Engineer: The target is a bacterial DUF86 domain-containing protein, possibly just one domain of it: MSEERILLDYLNDIFESITDIREFISGISREDFFRDKKTIKAVVKSLEVIGEAAGKIPHDVREIYSEIPWQDTIAMRNRLTHEYFGVDLDIIWQTIEEDLPPLEKTVKRMIEEKA

The starting binder is a nanobody, numbered sequentially along its chain: QVQLQESGGGLVQPGGSLRLSCTASESIFRLYEMGWYRQISGKERELVARIIIRDGRTDYSDSVKGRFTITRDNTKNTVYLQMNSLKRGDTAVYYCNAARVGFLLVRDIWGQGTQVTVSS

Structure prediction before any mutation:
């Protein structure tokens, strides 16, 4: 498996996980999200995938696409694996609304440029 | 990085009022919360009031409830602390705080502080 195909697999994991999160919360309010344990678990899992896949992106690629805050993105997985309610649901909601859209835009461009 | 500019401190008699302002150097919509902490001489910095930027929910320490009000003006990237019925025990350095949240990480940003002195 080429290094380029392996890179594209991780980029697609990130992109698809962001898309999944958007679909999971489509049409629901922040308050609806807080009461929906199933959706919360799905979102948390998708955020873990984003962090793990980001950690597998080669350092030289990260340097080229430095508008992504790679260390912060990677660190999400560690925060989530310490549990559930160790992470404020307000902060998860903020991350979905503010951090994922710019990440998705850059990752989509990365996929297009490497494809 | 966001910078915070504070103003509005000073000397006031017991029972008086002051209004503190804190202006962020960029849009506050990217901040999770803003607020005020104070440091009474010889004590640790403590929460006074905070506001969640996106929805306006507020939180106050028990010692200031009913006397202090925090508000925001998103068009000016500013939060205000209206301090009424001031007491000598309110004398402190008041620090504006903002919290930026990114990828589940909370980062605090602090103002330089402004002195509030309640004395007759």
């Amino acid at each position: 498996m080429s290094e380029e195909r392996i890179l594209l697999d991780y980029l697609n994991d990130i992109f698809e996980s962001i898309t999944d999160i958007r679909e999971f919360i489509s049409g629901i309010s922040r308050e609806d999200f807080f009461r929906d344990k199933k959706t919360i678990k799905a979102v948390v899992k998708s955020l873990e995938v984003i962090g793990e896949a980001a950690g597998k992106i080669p350092h030289d690629v990260r340097e080229i696409y430095s508008e992504i805050p790679w260390q912060d993105t990677i660190a999400m997985r560690n925060r989530l694996t310490h549990e559930y309610f160790g992470v404020d649901l307000d902060i998860i909601w903020q991350t979905i609304e503010e951090d994922l859209p710019p990440l998705e835009k850059t990752v989509k461009r990365m996929i297009e440029e490497k494809a | 990085q966001v910078q915070l500019q504070e103003s509005g401190g000073g000397l006031v008699q017991p029972g008086g009022s002051l209004r503190l302002s804190c202006t962020a150097s960029e849009s506050i919509f990217r901040l999770y919360e803003m607020g005020w902490y104070r440091q009474i001489s010889g004590k640790e910095r403590e929460l006074v009031a905070r506001i969640i930027i996106r929805d306006g929910r507020t939180d106050y320490s028990d010692s200031v409830k009913g006397r202090f009000t925090i508000t925001r003006d998103n068009t000016k990237n500013t939060v205000y602390l209206q301090m009424n019925s001031l007491k000598r025990g309110d004398t402190a350095v008041y620090y504006c705080n903002a919290a930026r949240v990114g990828f589940l990480l909370v980062r605090d940003i602090w103002g330089q502080g402004t002195q509030v002195t309640v004395s007759s």

Where does it sit?

Analyst: On a mostly helical surface, where the target's hydrophobic Met76, Leu80, Ile91 and Ile92 lie among charged residues such as Asp72, Arg79, Asp90 and Glu97. The structures and every effect on binding come from computation, not experiment. Each variant is compared with the template, the best design so far.

Engineer: What happens to affinity with binder edits Leu31 to Ala, Tyr32 to Phe and Arg57 to Ile?

Analyst: Predicted affinity falls. Position 31 still grazes target Gln94, but Phe32 loses the packing on target Ile91, and uncharged Ile57 cannot keep the salt bridge to target Asp90. Either loss could contribute.

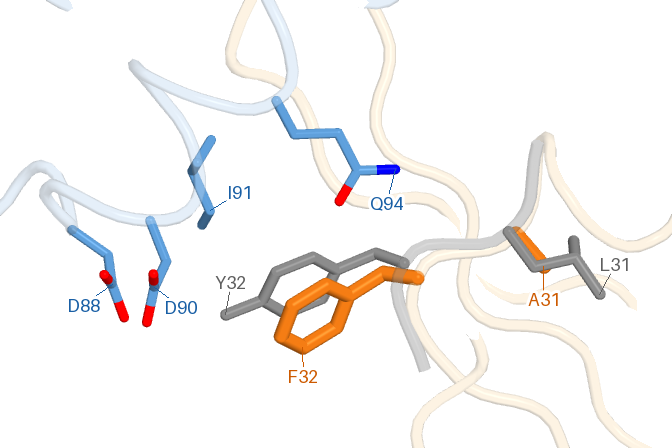
Binder Tyr32 to Phe and Leu31 to Ala near target Ile91 and Gln94, with old side chains gray, new ones orange and target residues blue. Dashes in these pictures mark polar contacts in a single prediction; only those that persist from model to model count as bonds in the text.

Engineer: Rate Leu31 to Pro, Phe103 to Asn and Leu105 to Gln as positive, negative or null.

Analyst: Strongly negative, by prediction, with no reliable pose. In the template's CDR3, Phe103 packs against target Pro69, Thr73, Met76 and Leu103, and Leu105 against target Asp72 and Arg79. Polar replacements probably cover these poorly, though proline may also distort CDR1.

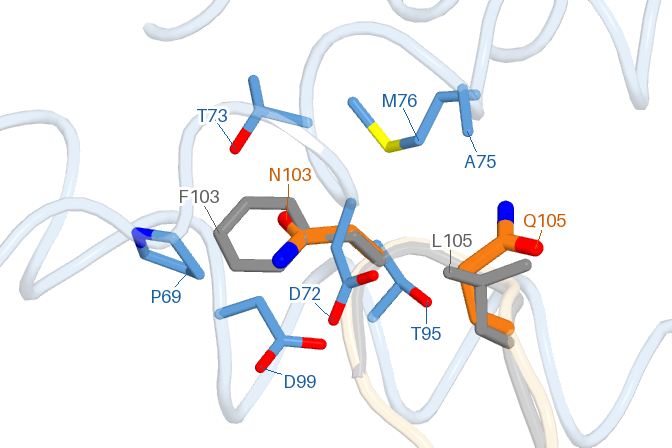
Binder Phe103 to Asn and Leu105 to Gln near target Pro69, Asp72 and Met76.

Engineer: Do Tyr32 to Gln, Val101 to Leu and Arg107 to Asp leave binding intact?

Analyst: No, predicted binding is badly impaired, and the binder's placement becomes uncertain. Tyr32 and Val101 both rest on target Ile91 in the template. Arg107 pairs with target Asp72, which an aspartate would plausibly repel.

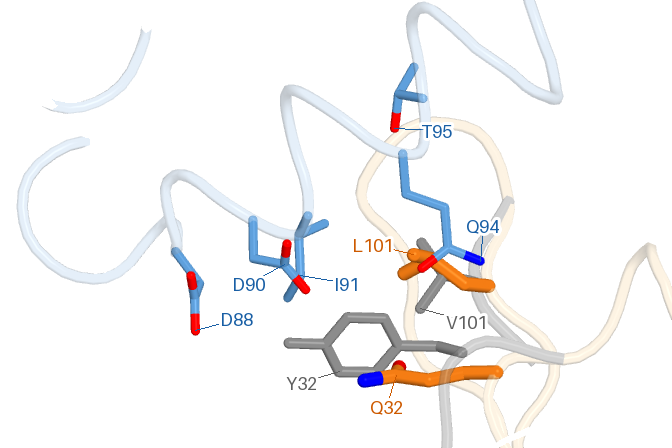
Binder Val101 to Leu and Tyr32 to Gln near target Ile91 and Gln94.

Engineer: For Gly102 to Val with Leu105 to Glu, which way does binding move?

Analyst: Upward: modelled binding improves, and this becomes the template. Glycine only brushes target Asp99, whereas valine packs on target Pro69 and Asp72. Glu105 still lies against target Arg79 and adds a salt bridge to it. Binder Arg30 also gains a bridge to target Asp99. Added packing and matched charge may both help.

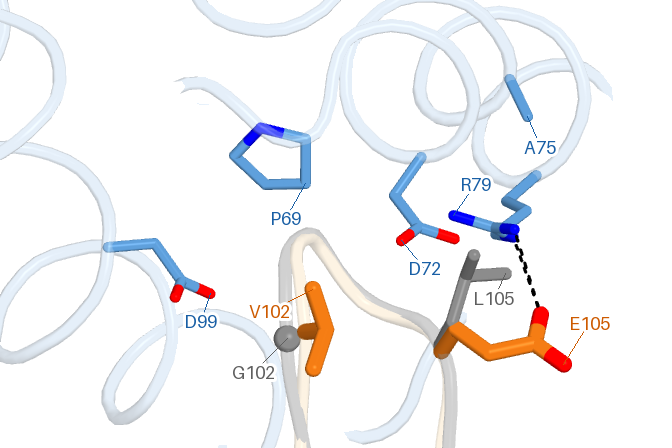
Binder Gly102 to Val and Leu105 to Glu near target Pro69, Asp72 and Arg79.

Engineer: How does binding shift, if at all, with Phe103 to Gly?

Analyst: It shifts sharply downward in the prediction, leaving no dependable pose. Glycine removes the ring nestled among target Pro69, Thr73, Met76 and Leu103, and may loosen a backbone that hydrogen-bonds to target Arg79 and Asp99. That suggests Phe103 is an anchor.

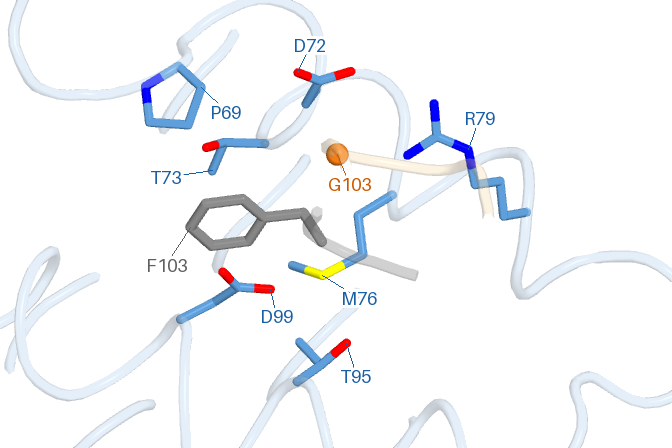
Binder Phe103 to Gly, laid onto the template's pose, near target Pro69, Thr73 and Met76.

Engineer: What does Tyr32 to Asn do to affinity?

Analyst: Computed affinity falls steeply. This CDR1 tyrosine hydrogen-bonds to target Asp90 and packs on it, Ile91 and Gln94; asparagine only skims Gln94. Salt bridges from binder Arg30 and Arg57 disappear too, so the ring may steady its neighbours.

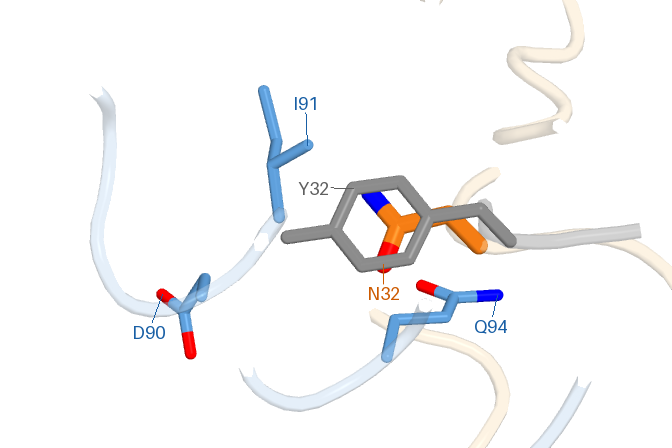
Binder Tyr32 to Asn near target Asp90, Ile91 and Gln94.

Engineer: How would you rate Arg54 to His, Leu104 to Met and Glu105 to Trp?

Analyst: Very negative, the prediction says, and no credible pose emerges. The edits likely forfeit Arg54's salt bridges to target Glu97 and Glu98, and Glu105's to target Arg79. They also replace the leucine that fits against target Met76, Leu80, Ile91 and Ile92. Their effects cannot be separated.

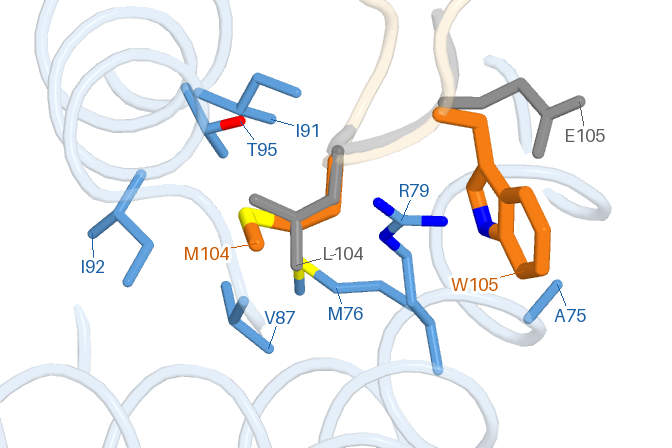
Binder Leu104 to Met and Glu105 to Trp near target Met76, Arg79 and Ile91.

Engineer: Does Ile52 to Lys leave binding intact?

Analyst: Yes, and it is predicted to improve it, so the lysine joins the template. Isoleucine at this CDR2 position has no lasting target contact. Lysine's longer, positive side chain reaches target Asp90, and that salt bridge probably explains the gain.

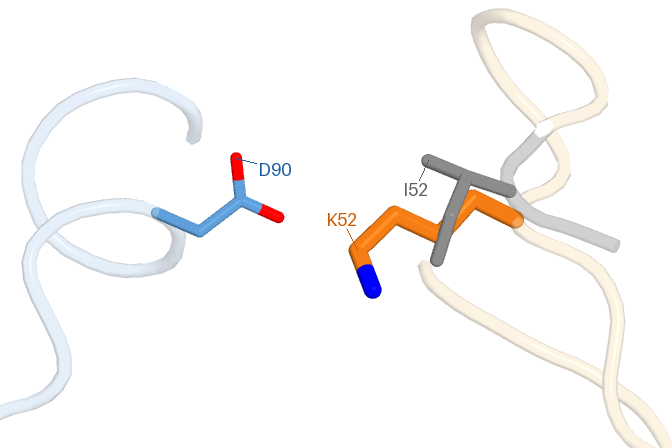
Binder Ile52 to Lys beside target Asp90.

Engineer: Give the direction of any change for Tyr32 to Lys, Arg54 to Lys and Leu104 to Phe.

Analyst: Far downward: predicted binding deteriorates, without a trustworthy pose. Lys54 preserves the charge facing target Glu97 and Glu98, but position 32 loses its ring over target Ile91, and position 104 brings extra bulk toward target Met76 and Leu80. Any of the three could be responsible.

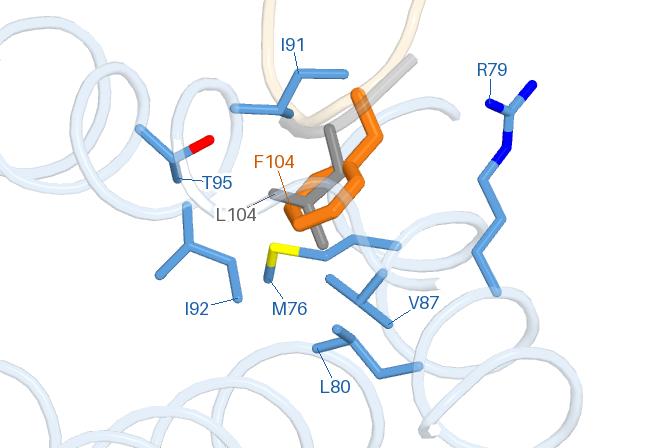
Binder Leu104 to Phe near target Met76, Leu80, Ile91 and Ile92.

Engineer: Can you tell me how binding shifts with Val102 to Ile and Leu104 to Phe?

Analyst: Modelled binding shifts a long way down. Ile102 keeps target Pro69 but loses Asp72. Phe104 touches the same hydrophobic residues as leucine, yet lacks its backbone hydrogen bond to target Thr95. Binder Val101 also lifts off target Ile91 and Gln94, suggesting that larger side chains unseat the loop.

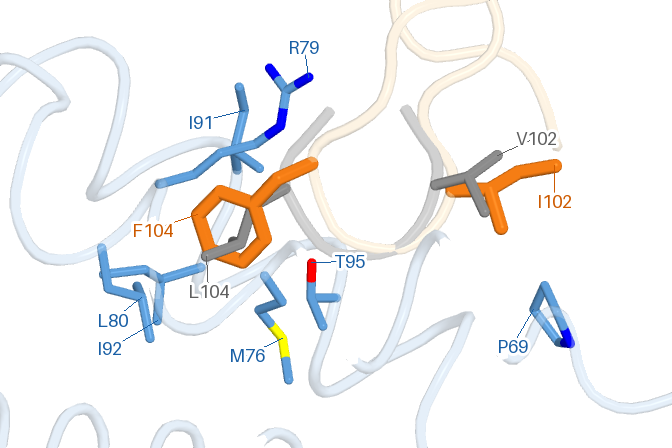
Binder Leu104 to Phe and Val102 to Ile near target Pro69, Met76 and Thr95.

Engineer: What happens to affinity with Lys52 to His, Arg54 to Val and Arg107 to His?

Analyst: Expected affinity drops heavily, and the complex cannot be placed with confidence. The original residues form salt bridges with target Asp90, the Glu97 and Glu98 pair, and Asp72, respectively. Valine and mostly neutral histidine are probably poor partners for those acids.

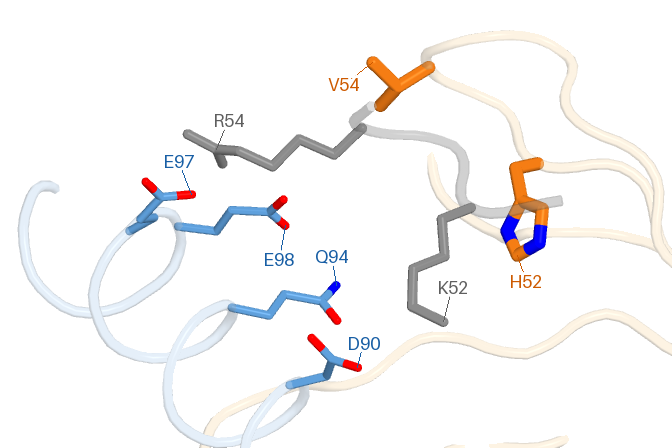
Binder Arg54 to Val and Lys52 to His near target Asp90, Glu97 and Glu98.

Engineer: Is binder Arg30 to Lys positive, negative or null?

Analyst: Null, most likely, going by the prediction, so the template stays. The salt bridge to target Asp99 gives way to packing on target Glu98 and a backbone hydrogen bond to target Gln94, apparently an even trade.

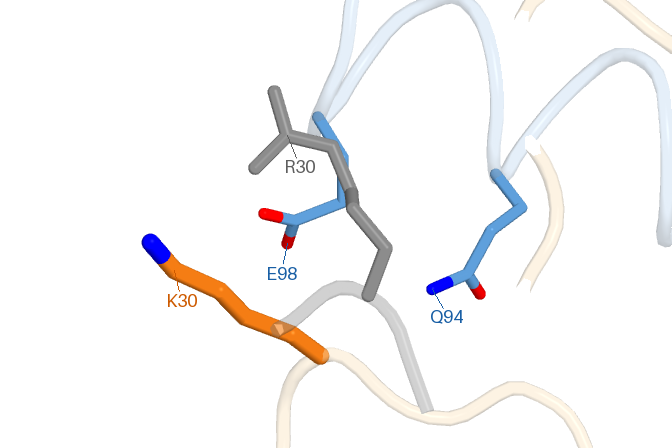
Binder Arg30 to Lys near target Gln94 and Glu98, with the old binder laid onto the new pose.

Engineer: Does binding survive Phe103 to Ile with Arg107 to Glu intact?

Analyst: No, predicted binding is impaired. Isoleucine keeps most of the ring's contacts but misses target Leu103, and the backbone hydrogen bond to target Arg79 goes. Glu107 loses the bridge to target Asp72. Reduced packing and reversed charge could each matter.

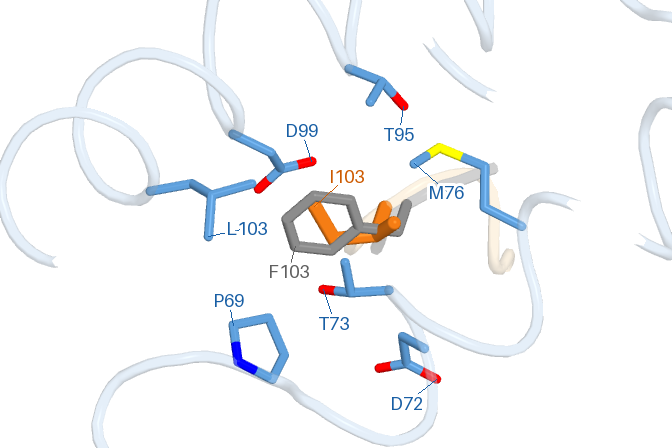
Binder Phe103 to Ile near target Met76, Asp99 and Leu103.

Engineer: Which direction does binding take with Tyr32 to Trp and Phe103 to Tyr?

Analyst: Downward, as computed. Trp32 packs on target Asp90 and Ile91 but loses Gln94 and the hydrogen bond to Asp90. Tyr103 gains a hydrogen bond to target Asp99's backbone while losing touch with target Leu103 and Arg79. Being aromatic apparently does not guarantee a fit.

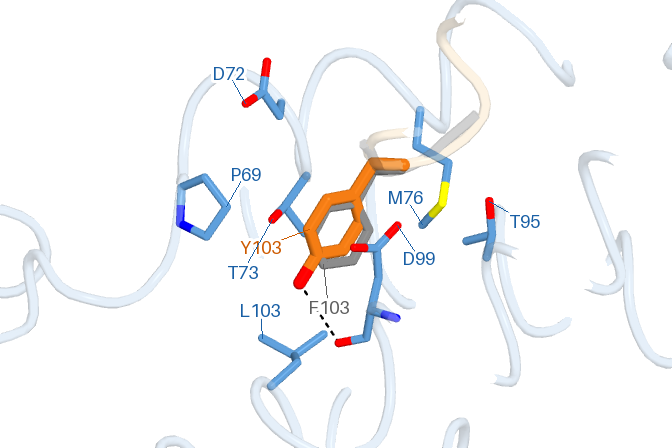
Binder Phe103 to Tyr near target Met76, Asp99 and Leu103.

Engineer: Is there any shift with Arg57 to Gln and Val101 to Trp?

Analyst: A large downward one is predicted. Gln57 removes a like-charge approach to target Arg30, but also the bridge to target Asp90. Trp101 keeps target Ile91 and loses Gln94. Contacts change at binder positions 103 to 105 as well, hinting that CDR3 moves to accommodate the bulk.

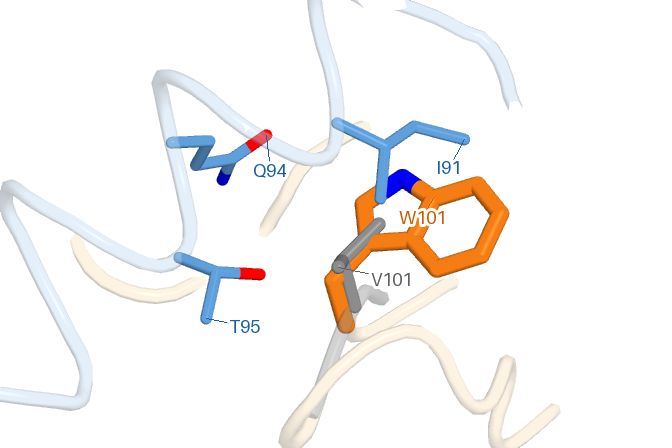
Binder Val101 to Trp near target Ile91, Gln94 and Thr95.

Engineer: What happens to affinity with Phe29 to Asn, Tyr32 to Phe and Arg100 to Lys?

Analyst: Predicted affinity rises, and all three enter the template. Binder positions 29 and 100 have no stable target contact before or after. Phe32 gives up the hydrogen bond but packs on target Asp90, Ile91 and Gln94, while binder Arg30 gains bonds to target Gln94 and Glu98. The contacts don't show which edit helps, and Phe32 also appears in the weaker variant with Ala31 and Ile57, so context seems to matter.

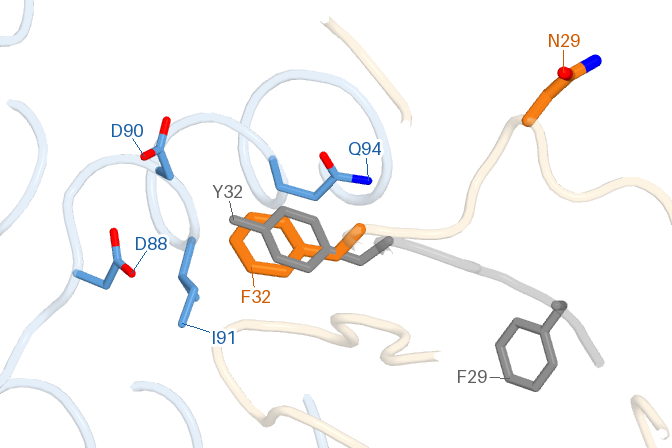
Binder Tyr32 to Phe and Phe29 to Asn near target Asp90, Ile91 and Gln94.

Engineer: Rate Phe103 to Asn on its own.

Analyst: Strongly negative in the prediction, with no convincing pose. A small polar amide presumably cannot replace the ring's packing against target Pro69, Met76 and Leu103.

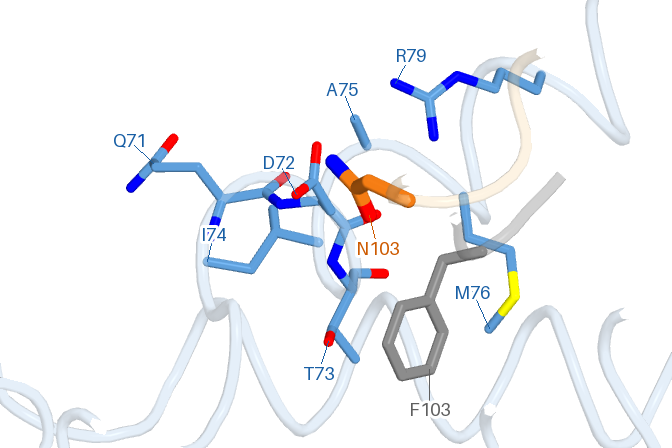
Binder Phe103 to Asn, laid onto the template's pose, near target Asp72, Thr73 and Met76.

Engineer: Which design is best overall?

Analyst: The one carrying Phe29 to Asn, Tyr32 to Phe, Ile52 to Lys, Arg100 to Lys, Gly102 to Val and Leu105 to Glu. It is predicted to bind far better than the start, with moderate confidence in the interface. Its sequence is: QVQLQESGGGLVQPGGSLRLSCTASESINRLFEMGWYRQISGKERELVARIKIRDGRTDYSDSVKGRFTITRDNTKNTVYLQMNSLKRGDTAVYYCNAAKVVFLEVRDIWGQGTQVTVSS

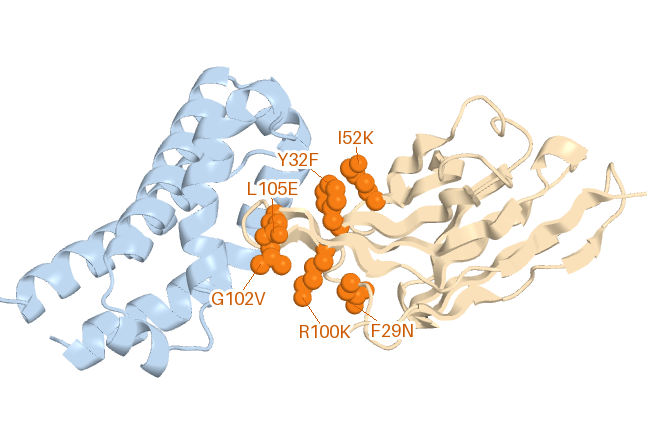
The final complex, with the target pale blue, the binder pale orange and side chains that differ from the start as orange spheres.

Engineer: What does this target want from a binder?

Analyst: The predictions favor a close-fitting hydrophobic CDR3: Phe103 against target Pro69, Met76 and Leu103, Leu104 against target Leu80, Ile91 and Ile92, and valines at 101 and 102. Binder position 32 suits Phe or Tyr over target Ile91.

Around that core, they favor complementary charge: Lys52 and Arg57 by target Asp90, Arg54 by target Glu97 and Glu98, Arg107 by target Asp72, and Glu105 by target Arg79. Binder position 30 accepts Arg or Lys.

They disfavor shrinking the rings at 32 and 103, most clearly. Enlarging the core residues and removing paired charges also look best avoided, though that evidence comes from combined edits.